Editing an antibody against a GntR family regulatory protein

The target is a GntR family regulatory protein from Micromonospora, possibly just one domain of it.

Target sequence: MPIPPTMAELVDDHIRRIEEGEWSPGTQLPAAHVMADEYNVSLSTINRAWATLRKRGVLVGRPGRGVFVAER

Starting antibody Fv, with heavy (HC) and light (LC) chains each numbered sequentially: VH: QVQLLQSGAELVRPGSSVKISCKASGYNFIFRRMHWVKQRPGQGLEWIGQIKAFNGETHYNGNFRDKATLTADKSSSTAYMHLSSLTSEDSAVYFCARALASSGALSYWGQGTLVTVSA VL: DIQMTQSPASLSVSVGETVTITCRASENINNLLIWYQQKQGKSPQLLVYAASNLKDGVPSRFSGSGSGTQYSLKINSLQSEDFGSYYCQHSYNKVLTFGAGTKLEIK

Computed backbone of the complex, before any changes:
Amino acid sequence: MPIPPTMAELVDDHIRRIEEGEWSPGTQLPAAHVMADEYNVSLSTINRAWATLRKRGVLVGRPGRGVFVAER
Amino acid sequence: QVQLLQSGAELVRPGSSVKISCKASGYNFIFRRMHWVKQRPGQGLEWIGQIKAFNGETHYNGNFRDKATLTADKSSSTAYMHLSSLTSEDSAVYFCARALASSGALSYWGQGTLVTVSA
Amino acid sequence: DIQMTQSPASLSVSVGETVTITCRASENINNLLIWYQQKQGKSPQLLVYAASNLKDGVPSRFSGSGSGTQYSLKINSLQSEDFGSYYCQHSYNKVLTFGAGTKLEIK
Repeated sequence: MPIPPTMAELVDDHIRRIEEGEWSPGTQLPAAHVMADEYNVSLSTINRAWATLRKRGVLVGRPGRGVFVAER
Repeated sequence: QVQLLQSGAELVRPGSSVKISCKASGYNFIFRRMHWVKQRPGQGLEWIGQIKAFNGETHYNGNFRDKATLTADKSSSTAYMHLSSLTSEDSAVYFCARALASSGALSYWGQGTLVTVSA
Repeated sequence: DIQMTQSPASLSVSVGETVTITCRASENINNLLIWYQQKQGKSPQLLVYAASNLKDGVPSRFSGSGSGTQYSLKINSLQSEDFGSYYCQHSYNKVLTFGAGTKLEIK
């Protein structure tokens, strides 16, 4: 089984994807289960990474709507 | 900076095989799928297949299932495509391209590798 | 596999004109439609993903639209650098087929 990525690697990769223009400010990220599959991590691991990114102001959650790149 | 550097041009005979490399840098190789695309002279793009570097999972265009084999070496951050039983129909430029993980959109492309199959 | 039918196959147009290229999928692809531009002798470049999202750095004269099985790329007020080939591709599943392409030539 491959070595799982660290939380720092997951967070950094999300920021890199935003910097690369994959997601523009105000756009919605894919569902957490899609991201978990892409990174080969658990759903809870994605949710923890997203909590970190929301705390840093990089992502914004909208209850019932999903997770979005913050406006700026 | 994301870079995909492909191996050089190949001149090969019918019935032989070739292995093209695509060395990736500037991103975490295991987090992205690598895609391969064929373009014959003056023709459009054909999607060949993809590989997930983390675990080697592959998916192929049905037209290429018996033609192409995709592999990846995580230690060297290099993806490979092996083409077998070459014919003149296989003469083309072959690209590797890295997908954006969420959309599958091919955001970064290698420079292309020309394969010429001649009798 | 999902088939992508792209039209027209070619266009001969002048700088300043507005162009629309269409792409039809053989089944619903839920807006997972991508557009690429390719200049002669170069690698393709991403223009639009998820039907309507412009890649950063792509001029605003480009726009994507559509849903279901029908999608379009529109180029307003063509510039000389816009000539080349354009391809659609779906990413609805793990087998990502391209359209046949549209060659955009200077009149």

Every structure and binding effect here comes from a prediction model, not from a laboratory test.

With HC S102→D and HC S103→E, does the binder become less sticky toward the target? Yes, less sticky, the model predicts. In CDR-H3, S102 hydrogen-bonds to target E22 and W23 and rests against P30, while S103 has no stable contact. The candidate cannot be placed reliably, but new acids near E22 would plausibly be repelled. The starting design remains the baseline.

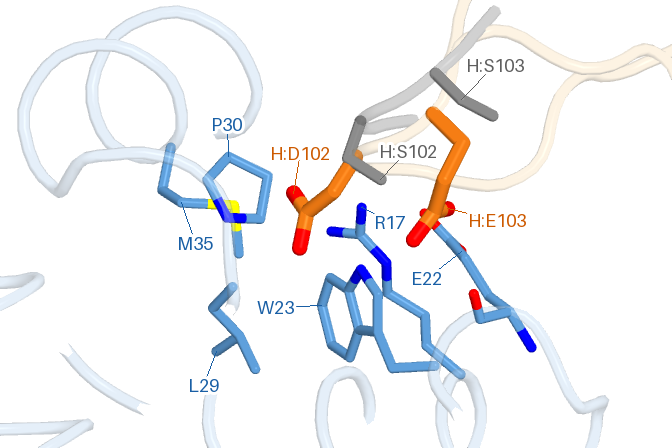
HC S102→D and S103→E are overlaid on the earlier pose near target E22, W23 and P30, with old side chains gray, new ones orange and target residues blue. Here and below, any dashes link polar atoms that lie close in one sampled model; the text goes by what most predictions agree on, which may be fewer bonds.

So if I introduce HC F54→T and HC Y108→T, does binding go down? Yes, predicted binding drops. F54 in CDR-H2 lies against target P2 and N40, and Y108 in CDR-H3 against E20. The new arrangement is uncertain, though small threonines probably cover less surface than the rings. We keep neither.

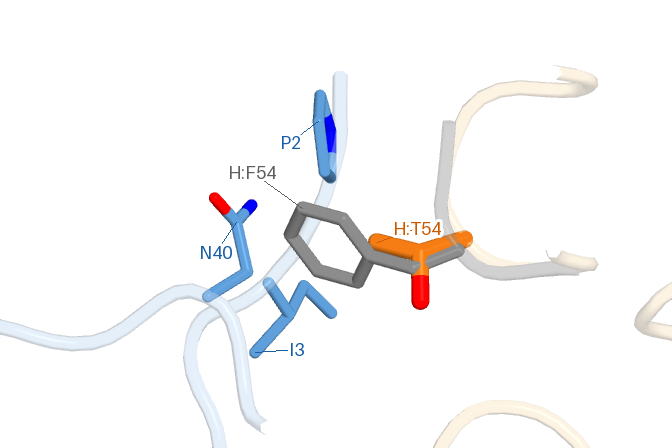
HC F54→T is shown with target P2, I3 and N40.

What do HC F31→I and HC F54→Y do to binding? They weaken it in the prediction. F31 in CDR-H1 nestles among target P5, E9, L10, D13 and Y39. Isoleucine may fill that space poorly, or the hydroxyl at 54 may interfere. With no dependable pose we cannot tell, and the baseline stays.

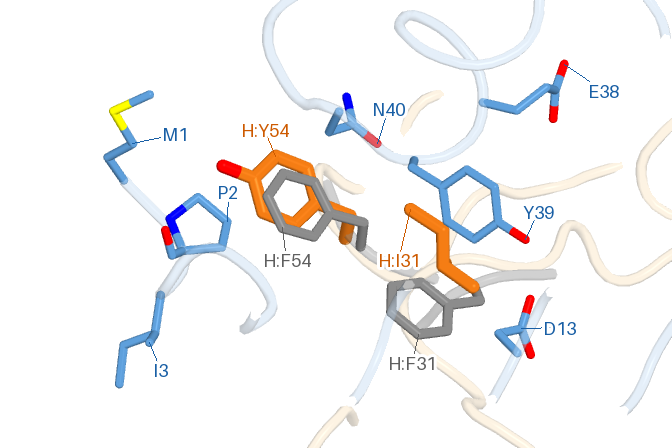
HC F31→I and F54→Y are overlaid on the earlier pose near target P2, D13, Y39 and N40.

If you tried HC F31→H with HC F54→Y, what would you anticipate? The model anticipates a decline, again without settling on a pose. Histidine keeps a ring at 31 but is more polar, which may suit target P5, L10 and Y39 less well. Since this candidate and the previous one share Y54, we cannot single out position 31. Both edits are dropped.

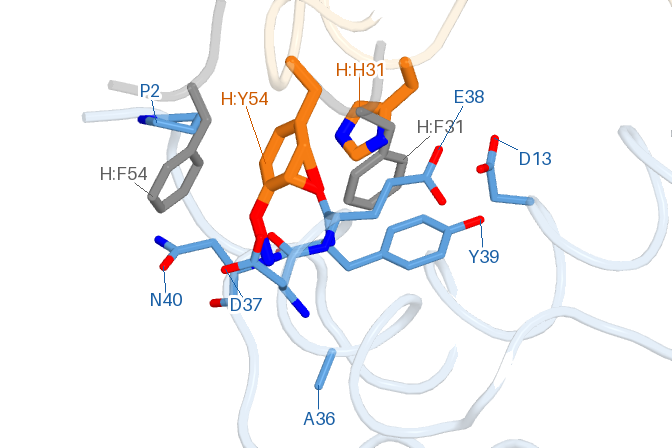
HC F31→H and F54→Y are shown with target P2, D13, Y39 and N40.

Would you classify HC Y27→D with HC A101→V as affinity-enhancing, affinity-reducing or neutral? Strongly affinity-enhancing, by prediction. Y27 in CDR-H1 has no stable contact, whereas D27 makes a backbone hydrogen bond to target R16, despite sitting near the like-charged E20. In CDR-H3, V101 keeps alanine's backbone bond to target E22, and its larger nonpolar side chain reaches P30 and E38.

The neighbors adjust too. HC N28 now hydrogen-bonds to target D13 and touches R16, and the HC F31 backbone bonds to R17. These gains seem to outweigh HC F31 leaving target L10 and HC S102 losing its bonds to E22. The edits share the credit, and this becomes the baseline.

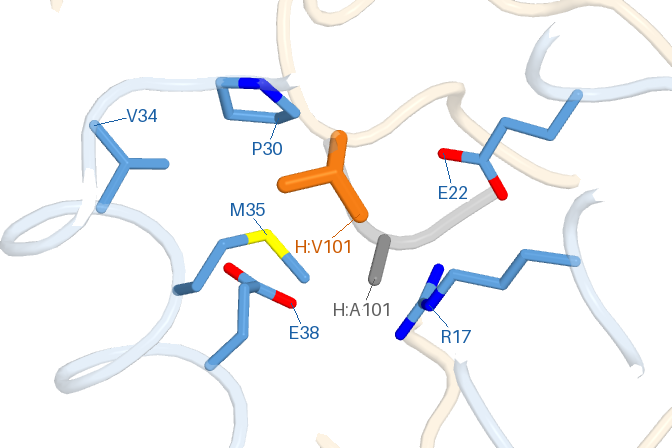
HC A101→V is shown with target E22, P30 and E38.

With HC N28→D and HC S102→G, does the binder become less sticky? Yes, far less in the model, which finds no convincing placement. N28 hydrogen-bonds to target D13, and aspartate would swap that hydrogen donor for a repelling charge. Glycine removes the side chain touching target P30 and may loosen the loop. Neither is kept.

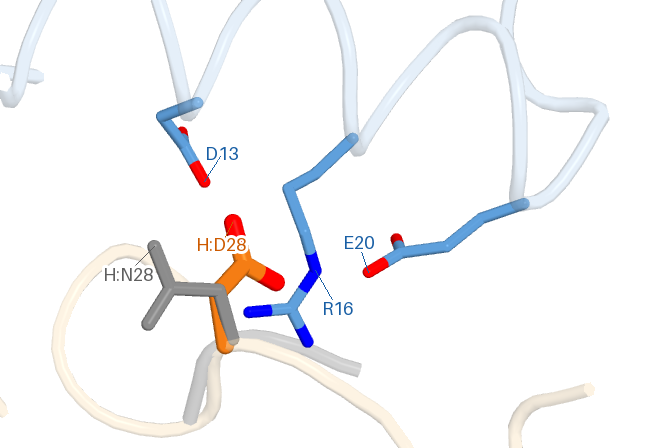
HC N28→D is overlaid on the earlier pose near target D13, R16 and E20.

If I introduce HC D27→Y and HC F54→L, does binding go down? Yes, computed binding drops sharply. The restored tyrosine only grazes target R16, and the recently gained bonds from HC N28 and F31 disappear, suggesting that D27 helps position CDR-H1. L54 trades target P2 and P5 for Y39 while keeping N40, so it may contribute too. New contacts from HC K52 to target E38 and HC V101 to R17 apparently do not compensate. The baseline stands.

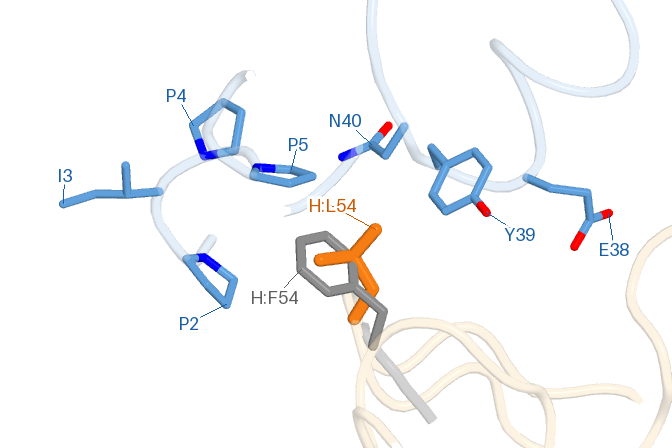
HC F54→L is shown with target P2, P5, Y39 and N40.

What do HC R32→Y and HC N55→Y do to binding? They are predicted to weaken it greatly, leaving the pose unresolved. R32 in CDR-H1 forms salt bridges with target D13 and E20, which neutral tyrosine cannot do. N55 in CDR-H2 touches target P2, where a bulky ring might crowd. We discard both.

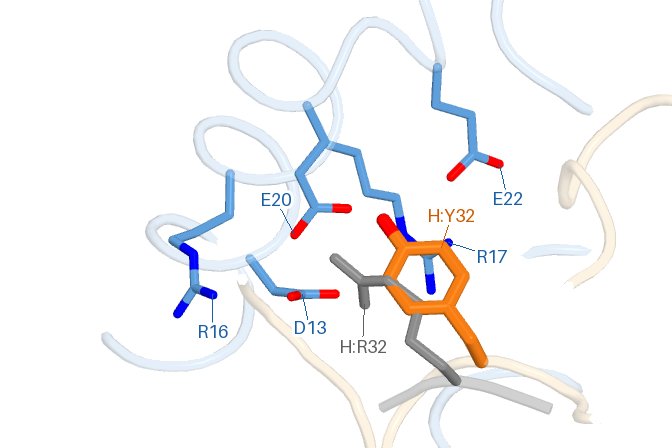
HC R32→Y is overlaid on the earlier pose near target D13, R17 and E20.

If you tried HC G26→E and LC D56→F, what would you anticipate? A steep decline is predicted. G26 only brushes target R16 and E20. Glutamate gains a salt bridge to R16 but also approaches E20, and HC N55 loses touch with target P2. LC position 56, in CDR-L2, has no stable contact either way. Repulsion or lost glycine flexibility may matter, but a new salt bridge clearly guarantees nothing. The baseline is unchanged.

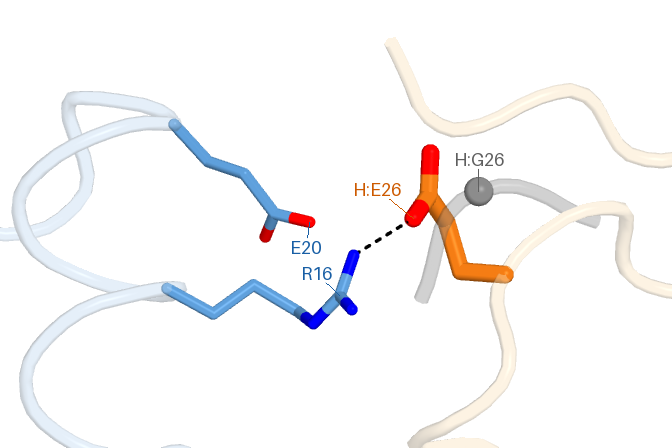
HC G26→E is shown near target R16 and E20, with the old binder overlaid on the new pose.

How would you classify HC R32→L with LC K94→S: enhancing, reducing or neutral? Strongly affinity-reducing, according to the model. R32 pairs with target D13 and E20, and K94 in CDR-L3 with D37. No trustworthy pose emerges, but removing positive charges from this acidic surface is a likely cause. Neither edit stays.

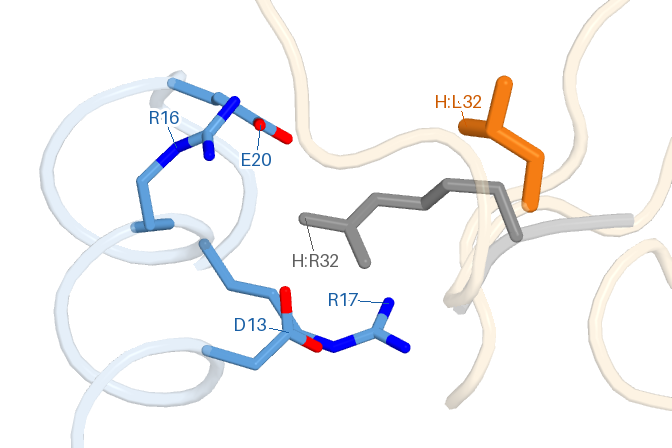
HC R32→L is overlaid on the earlier pose near target D13, R17 and E20.

With HC S102→I and LC K94→N, is the binder less sticky? Yes, it is expected to be much less sticky, and its placement is unclear. Asparagine cannot reproduce the K94 salt bridge to target D37, and isoleucine may fit awkwardly where serine meets P30. We keep the baseline.

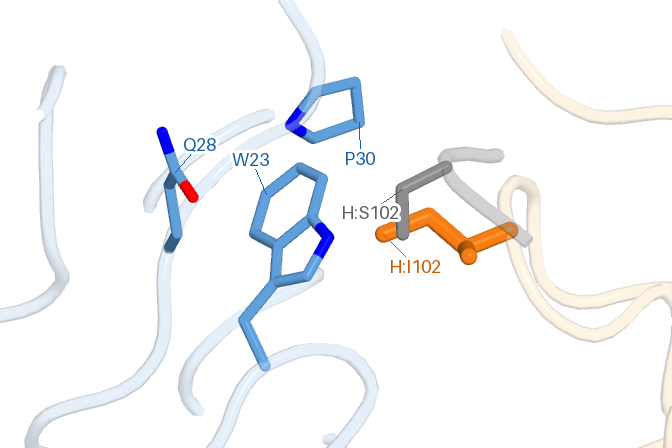
HC S102→I is shown with target W23, Q28 and P30.

So if I introduce HC F54→I and HC L100→R, does binding go down? No, predicted binding goes up. I54 keeps target P5 and N40 but gives up P2. R100 in CDR-H3 lies against target E22, as leucine does. HC K52 loses its hydrogen bond to target N40, and HC N55 its contact with P2. The contacts alone do not explain the gain, although arginine may benefit from the negative charge of E22 even without a salt bridge. Both edits enter the baseline.

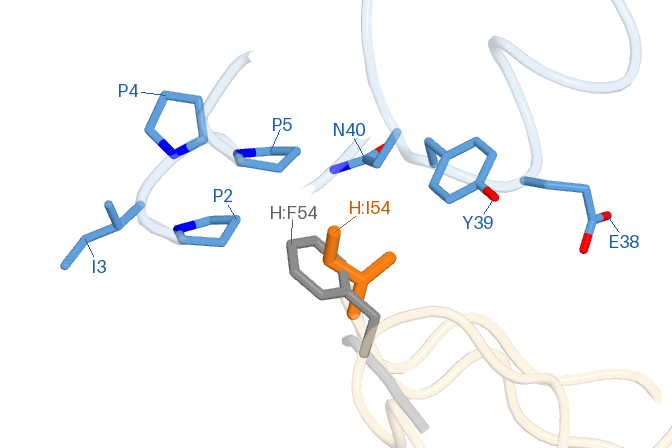
HC F54→I is shown with target P2, P5 and N40.

What do HC R32→K and HC R100→L do to binding? They weaken it greatly in the model. K32 retains the salt bridge to target D13, L100 still touches E22, and HC N28 slips away from R16. That is little visible change for so large an effect. Arginine's broad charged group may matter at 32, or the positive charge at 100, or both. Both arginines stay.

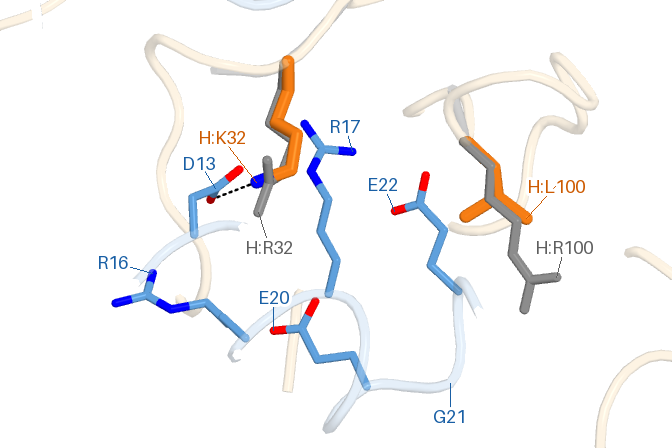
HC R32→K and R100→L are shown with target D13, R17 and E22.

If you tried HC R98→L and HC S102→V, what would you anticipate? The prediction is a decline. R98 in CDR-H3 forms a salt bridge with target E20, whereas L98 makes no lasting contact. V102 meets target P30 as serine does, so the lost charge pair is the likelier explanation. Neither is adopted.

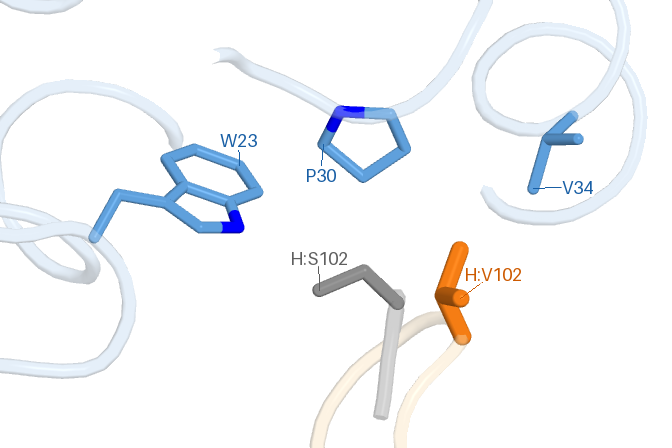
HC S102→V is shown with target W23, P30 and V34.

Is HC I54→Q with LC V95→P affinity-enhancing, affinity-reducing or neutral? It is modelled as strongly affinity-reducing, with no reliable pose. I54 sits against target P5 and N40, and polar glutamine may suit the proline less well. V95 has no stable contact, but proline could distort CDR-L3 beside LC K94. The baseline holds.

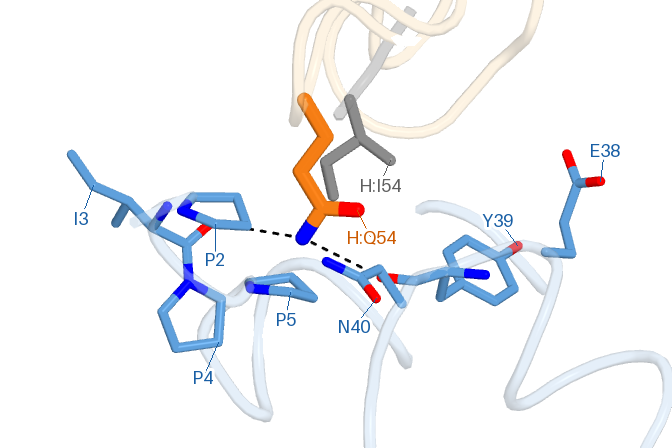
HC I54→Q is shown with target P2, P5 and N40.

With HC S107→F and LC L96→S, does the binder become less sticky? No, it is predicted to become stickier. Neither position, in CDR-H3 and CDR-L3 respectively, steadily touches the target before or after, and HC S102 loses contact with target P30. The contacts offer no explanation, though an indirect effect on loop shape is possible. Both edits are kept.

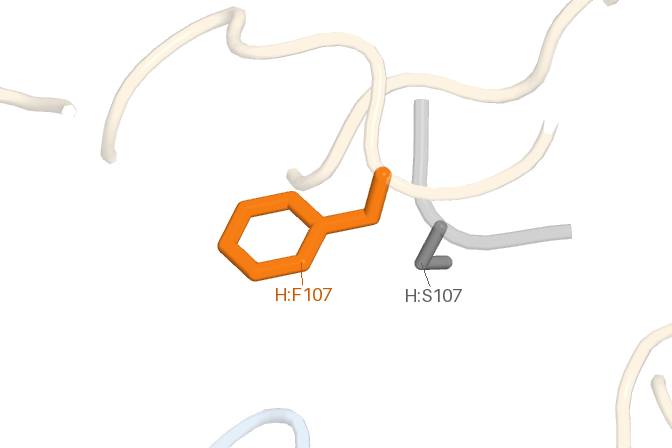
HC S107→F is shown, with no target residue close enough to draw.

That candidate is the best overall, with a confidently modelled interface and far better predicted binding than the start. It carries HC Y27→D, F54→I, L100→R, A101→V and S107→F, plus LC L96→S.

Final sequence: VH: QVQLLQSGAELVRPGSSVKISCKASGDNFIFRRMHWVKQRPGQGLEWIGQIKAINGETHYNGNFRDKATLTADKSSSTAYMHLSSLTSEDSAVYFCARARVSSGALFYWGQGTLVTVSA VL: DIQMTQSPASLSVSVGETVTITCRASENINNLLIWYQQKQGKSPQLLVYAASNLKDGVPSRFSGSGSGTQYSLKINSLQSEDFGSYYCQHSYNKVSTFGAGTKLEIK

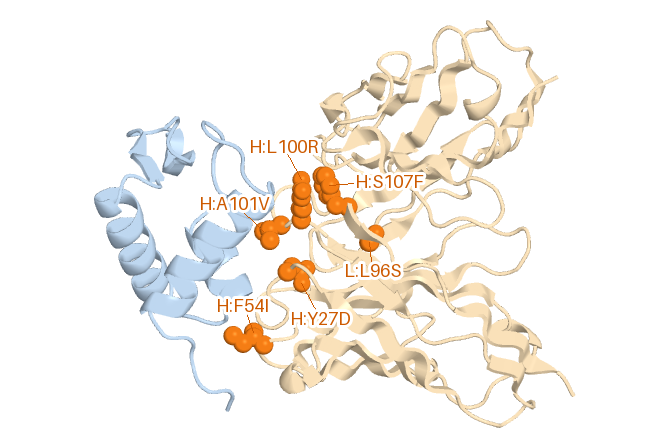
The whole final complex is shown with the target pale blue, the binder pale orange and side chains that differ from the start as orange spheres.

So what does this target want? The predictions favor positive side chains facing its acids: HC R32 at D13 and E20, HC R33 at D37 and E38, HC K52 and LC K94 at D37, and HC R100 beside E22. They also favor keeping HC R98, although its bridge to E20 is not evident in the final model.

Around those charges, they favor nonpolar side chains: HC F31 against target P5 and Y39, HC I54 against P5 and N40, and HC V101 against P30 and E38. Neutral amides at HC N28 and N55 supply hydrogen bonds to target D13 and N40, and HC D27 may help position its loop.

The predictions discourage removing the positive charges, even swapping HC R32 for lysine, adding acids at HC 26, 28, 102 or 103, and replacing HC F31 or S102. Greasiness alone seems insufficient at HC 54, where leucine appears in a losing candidate and isoleucine in a winning one. Because every edit comes with a partner, each single-position preference remains an inference.